Researcher: The target is the DUF7675 domain-containing protein: MKSKYNYPWYKNNPLDKVWWKDGDSLGEMIFSFDRVHEFNLWTDYPQKLTHEQKSLFDRENPEWKKFFEP

The starting nanobody, numbered sequentially, is: ELQLVESGGGLVQAGGSLTVSCAASGFTISDYIMGWSRQAPGKERELVAGISHKGLTKYADTVKGRFTISRDNAKNTLYLQMNSLKPEDTAMYYCARLGANGGRGSGFDYWGQGTQVTVSG

A model of the two together, with the target as the first chain:
Amino acid sequence: MKSKYNYPWYKNNPLDKVWWKDGDSLGEMIFSFDRVHEFNLWTDYPQKLTHEQKSLFDRENPEWKKFFEP
Amino acid sequence: ELQLVESGGGLVQAGGSLTVSCAASGFTISDYIMGWSRQAPGKERELVAGISHKGLTKYADTVKGRFTISRDNAKNTLYLQMNSLKPEDTAMYYCARLGANGGRGSGFDYWGQGTQVTVSG
């Protein structure tokens, strides 16, 4: 389920390549590399990412890599 | 006023089963990705199960097929059913709210004290 409202994109750190869109009340985890193409962490990672996108994501999100790709 | 209270831990023989619970207050668990983590002595904390706000579940390979995450939205309570327990499952088990503002895409927020599961054998 997508957020009821349009949430702004943000980065956890200024130098990160991954943008996040997160609804405080909905807990949805949407990320993007260009703020145009959206990925749902739960359904799209890692199989819908290119090798370059996966490399970028995994560098910034090692806990998610460990959980989804043991 | 946000609270997560884990319960149901205990001592169990290898091969046994146990269910741990997490009662949440101050927020609605069905609005968030919720999960269970564990930490054994001398080990890093490990996320073992997660459930999305839509009810999709994912598991770490070390527990897949043995553990089941679920929730009861009417009771605002998260569960972890653990079957075929092994001594290596011995750990403090923590309930977590995932993907909230405090966990902005990079981690987990842990608010509970944890519940100890000890598997002998």

Modeller: Every structure and every effect on binding here is computed, not measured.

Researcher: What does N101G in the binder's CDR3 do?

Modeller: Predicted binding is essentially unchanged, so the starting design remains the template. With or without the asparagine side chain, the binder cannot be placed reliably on the target.

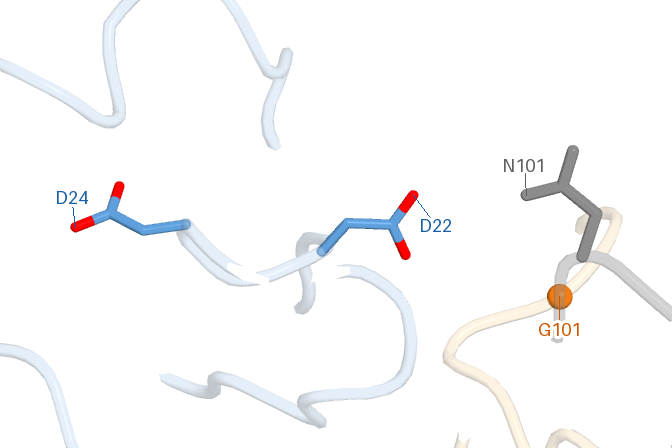
N101G near target D22 and D24, with the old side chain gray, the new one orange and target residues blue. Here and below, any dashes link polar atoms that lie close in one sampled model; only those that persist from model to model count as bonds in the text.

Researcher: And G99Q with R104Y, both in CDR3?

Modeller: The pair is about level with the template and is not kept. Adding an amide and trading a positive charge for an aromatic ring leaves the placement uncertain.

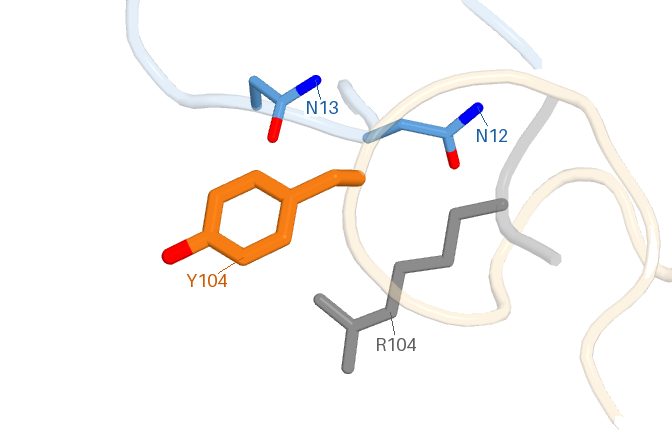
R104Y near target N12 and N13, with the old binder laid onto the new pose.

Researcher: What about I33V in CDR1 with G50E in CDR2?

Modeller: Predicted affinity decreases, and the template stays. Neither design has a dependable pose, so contacts cannot explain the loss.

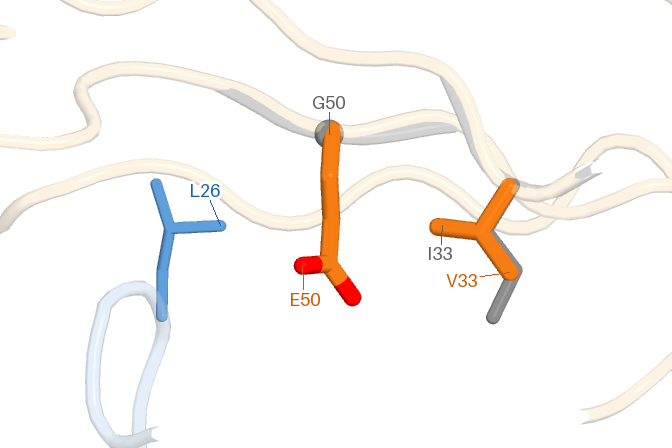
I33V and G50E with target L26, the old binder overlaid on the new pose.

Researcher: How does H53G in CDR2 fare alongside R104Y?

Modeller: The modelled interface improves greatly, and this becomes the template. A defined pose emerges, with a hydrogen bond between the backbones of binder G53 and target G27. Binder Y104 makes no consistent contact. Glycine may let CDR2 approach the target loop closely, although this round does not separate the two mutations.

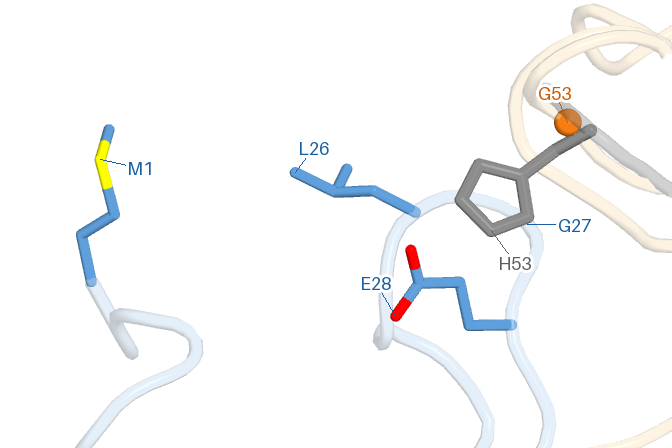
H53G with target M1, L26, G27 and E28.

Researcher: What follows from T57F in CDR2?

Modeller: Predicted binding is much weaker, so threonine stays. Both residues only graze target W42, and the contacts do not account for the drop.

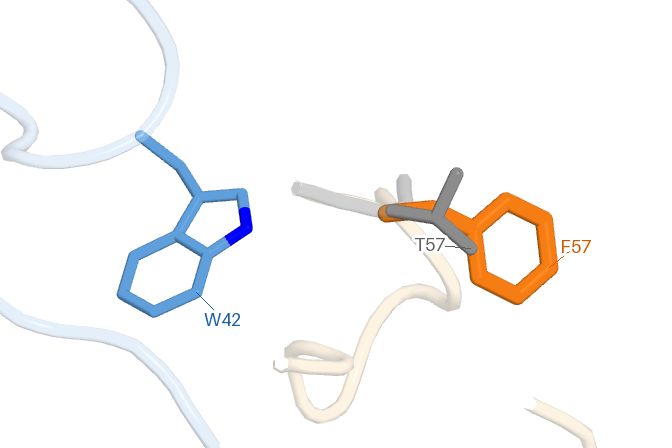
T57F beside target W42.

Researcher: And A100P in CDR3?

Modeller: Predicted affinity holds about steady, and alanine is retained. Its backbone hydrogen bond to target Y10 gives way to proline resting against target Y10 and W20. The nonpolar contact may offset the lost bond.

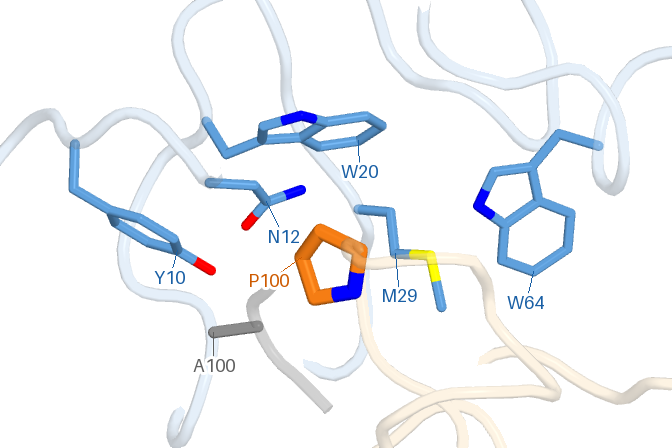
A100P with target Y10, N12, W20, M29 and W64, the old binder overlaid on the new pose.

Researcher: Back at binder position 57, what does T57M do?

Modeller: It is comparable by the score and is not adopted. Methionine, like threonine, only brushes target W42. A longer side chain is therefore tolerated, and phenylalanine's difficulty may be its rigid ring.

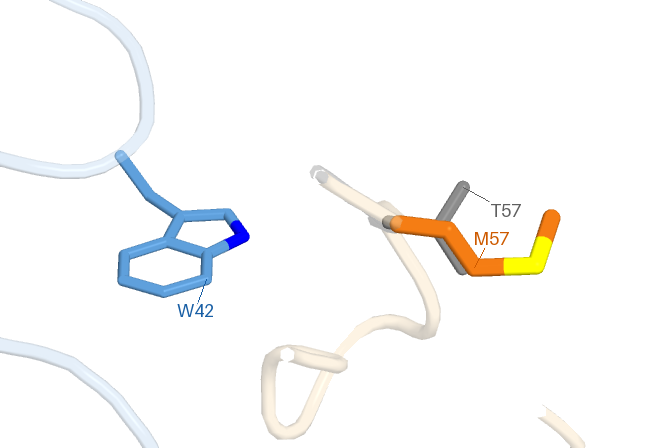
T57M beside target W42.

Researcher: What about I51Y in CDR2?

Modeller: The modelled interface deteriorates sharply, so isoleucine remains. Either residue hardly reaches target W42, but contacts vanish elsewhere: binder I33 leaves target E28, binder K54 loses its salt bridge to that glutamate, and binder G53 loses its bond to target G27. The bulkier tyrosine may shift the binding loops.

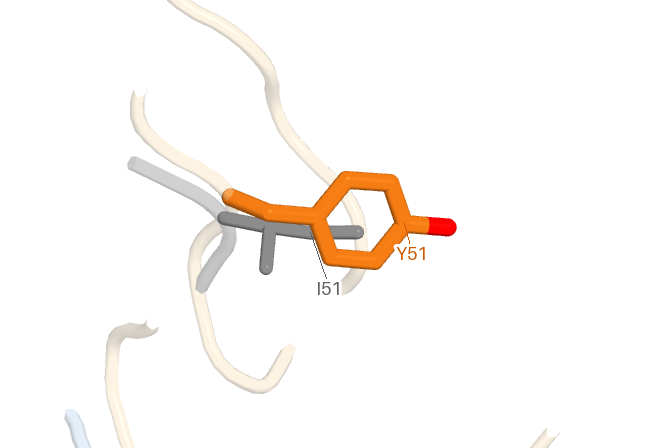
I51Y, with no target residue close enough to be drawn.

Researcher: How does G53L turn out?

Modeller: It is predicted to bind far worse and is discarded. Where glycine bonds to the backbone of target G27, leucine leaves the binder without a reliable pose. Its branched side chain may obstruct that close approach.

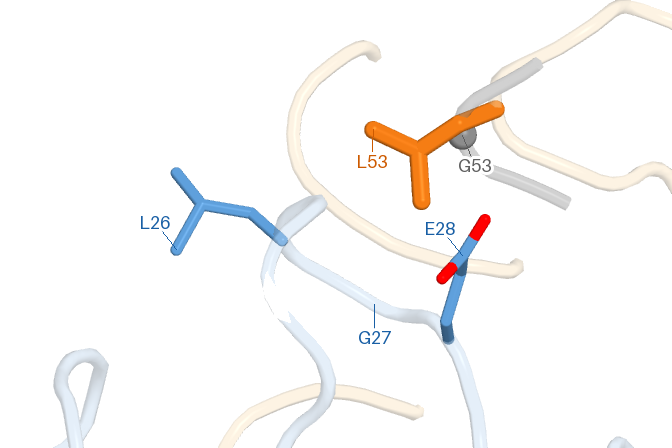
G53L with target L26, G27 and E28.

Researcher: And L56D, also in CDR2?

Modeller: Predicted binding barely moves, and the template stands. Both residues hydrogen-bond to target W42 through their backbone, which may explain why such different side chains serve equally.

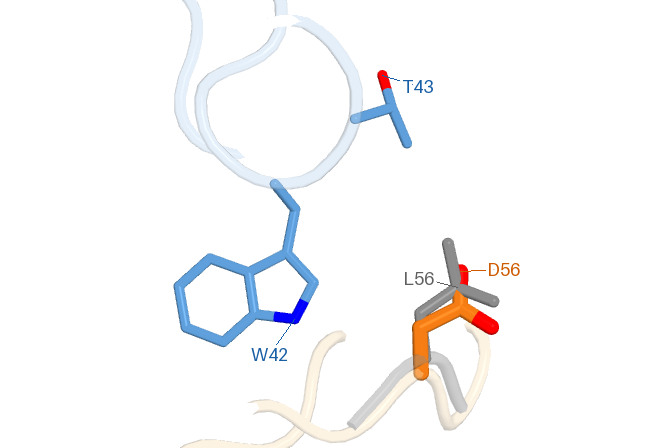
L56D with target W42 and T43.

Researcher: What happens with Y104E?

Modeller: Predicted affinity is about the same, so tyrosine is kept. Neither residue holds a steady contact with the target, which suggests the aromatic ring is dispensable in this template.

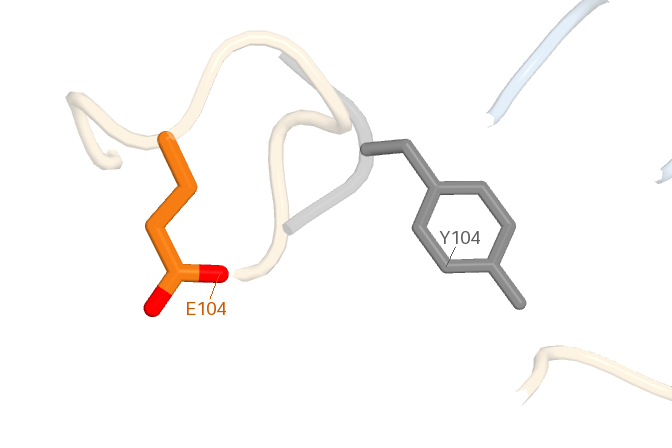
Y104E, with the old binder laid onto the new pose and no target residue near enough to draw.

Researcher: What of D31I in CDR1 combined with L56M?

Modeller: The pair is far inferior by the score and is dropped. Binder D31 shares a backbone hydrogen bond with target G27, which I31 merely skims. Binder M56 keeps the backbone bond to target W42 and adds packing against W42 and T43, while binder A60 loses target F67. The lost contacts plausibly outweigh the gains, but neither mutation is tested alone.

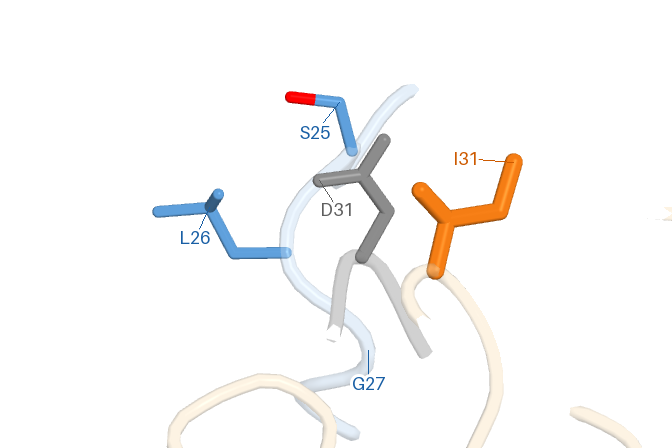
D31I with target S25, L26 and G27.

Researcher: What does S52D in CDR2 bring?

Modeller: Predicted binding is stronger, making this the template. Aspartate lies against target W42, as serine does. Binder L56 now also settles against that tryptophan, while the salt bridge from binder K54 to target E28 disappears. A better fit around the ring may be responsible, though the contacts show no partner for the new charge.

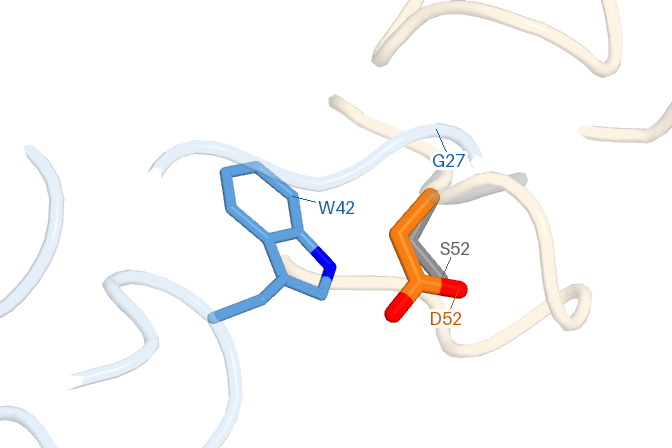
S52D with target G27 and W42.

Researcher: Suppose D52S restores the serine, together with G53R?

Modeller: Predicted affinity decreases steeply, and neither mutation is carried forward. The template's contacts with target W42 and G27 give way to an uncertain placement. Since serine supports a defined pose in the previous template, arginine is the likely cause, perhaps by crowding the target loop.

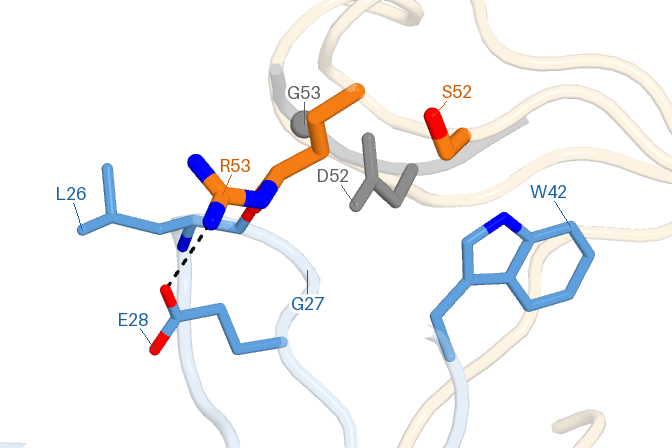
G53R and D52S with target L26, G27, E28 and W42.

Researcher: And G50A in CDR2?

Modeller: The modelled interface deteriorates greatly, so glycine stays. It lightly touches target W42 and F67, whereas alanine presses against W42, and binder D31 loses contact with target S25. Even one methyl group here may alter how the binder sits.

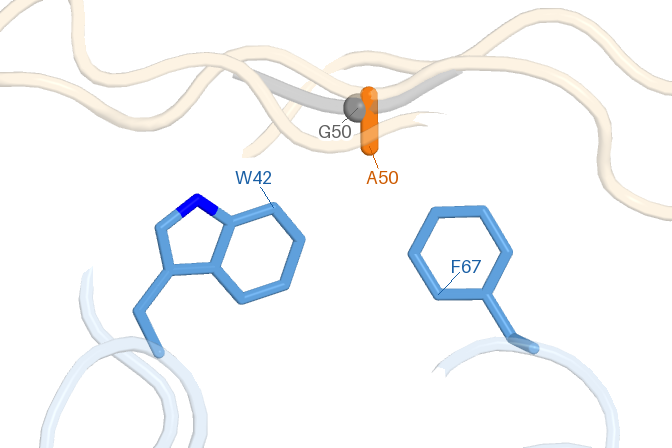
G50A with target W42 and F67.

Researcher: How about K58I in CDR2?

Modeller: This design is predicted to bind much worse and is set aside. Lysine hydrogen-bonds to the backbone of target W42 and lies along target W42, F67 and F68. Isoleucine has no side-chain donor and meets target L26, W42, W64 and F67 in a different pose. This aromatic patch seems to suit a long side chain with a polar tip.

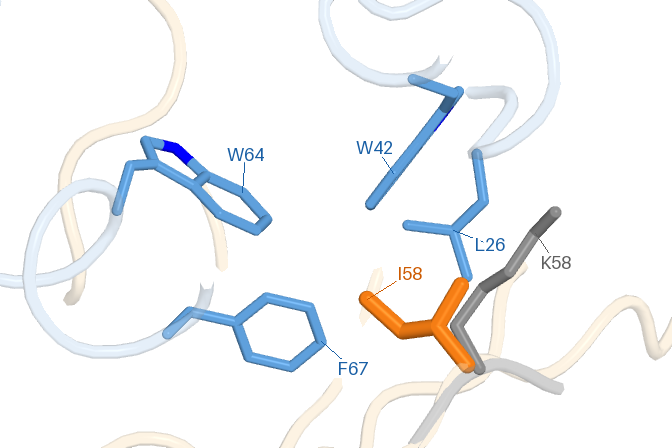
K58I with target L26, W42, W64 and F67, the old binder overlaid on the new pose.

Researcher: What do G53H and K58R do together?

Modeller: Predicted binding is weaker, leaving the template unchanged. Arginine reproduces lysine's contacts. Histidine bonds to the backbone of target G27 and rests against G27 and E28, replacing glycine's backbone-to-backbone bond. Binder I33 gains target G27 and binder F108 gains target W64, but binder D31 loses target S25. Histidine can thus be accommodated, and the loss cannot be assigned to either mutation alone.

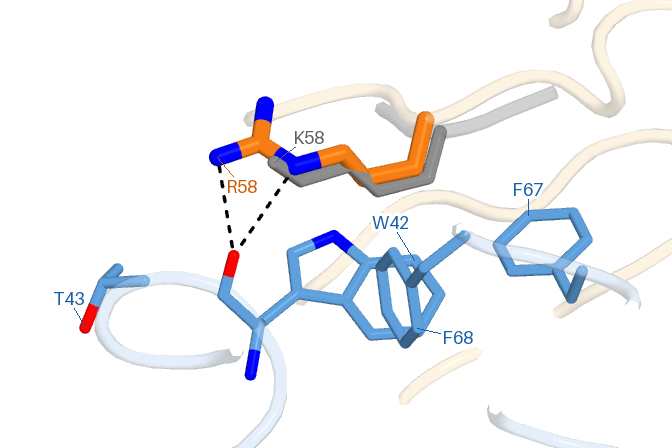
K58R with target W42, T43, F67 and F68.

Researcher: Which design is best overall?

Modeller: The one carrying S52D, H53G and R104Y. It is far superior to the start by the score, with moderate confidence in its predicted interface: ELQLVESGGGLVQAGGSLTVSCAASGFTISDYIMGWSRQAPGKERELVAGIDGKGLTKYADTVKGRFTISRDNAKNTLYLQMNSLKPEDTAMYYCARLGANGGYGSGFDYWGQGTQVTVSG

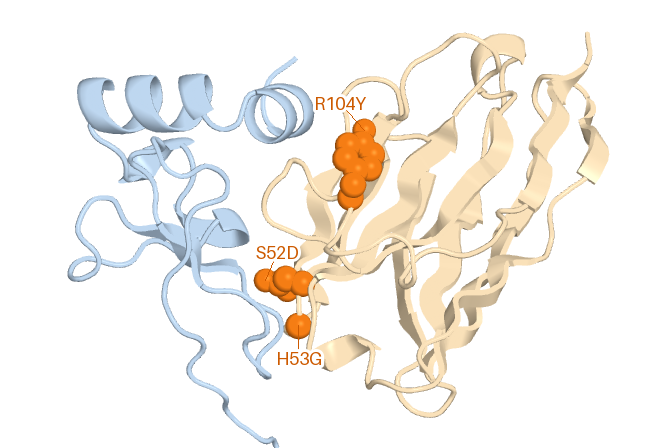
The whole final complex, with the target pale blue, the binder pale orange and side chains that differ from the start as orange spheres.

Researcher: What does this target want from a binder?

Modeller: The predictions favor backbone pairing with the target loop at G27, supplied by binder D31 and G53, with the nonpolar binder I33 against target E28, M29 and W42. Glycine appears the best of the residues tried at 53.

They also favor covering the target's helical aromatics. Binder D52, L56 and K58 surround target W42, with aspartate preferred to serine at 52 and a long hydrogen-bond donor apparently suited to 58. Binder L47 and L98 cover target W64, while binder L47, K58 and A60 meet target F67. In CDR3, binder A100 touches target W20 and bonds to W64 through its backbone.

Binder positions 56, 100 and 104 tolerate the single replacements tried. The predictions argue against leucine or arginine at 53, aromatic rings at 51 and 57, isoleucine at 58, and even alanine at 50. Extra contacts alone do not ensure stronger predicted binding, particularly when existing ones are lost.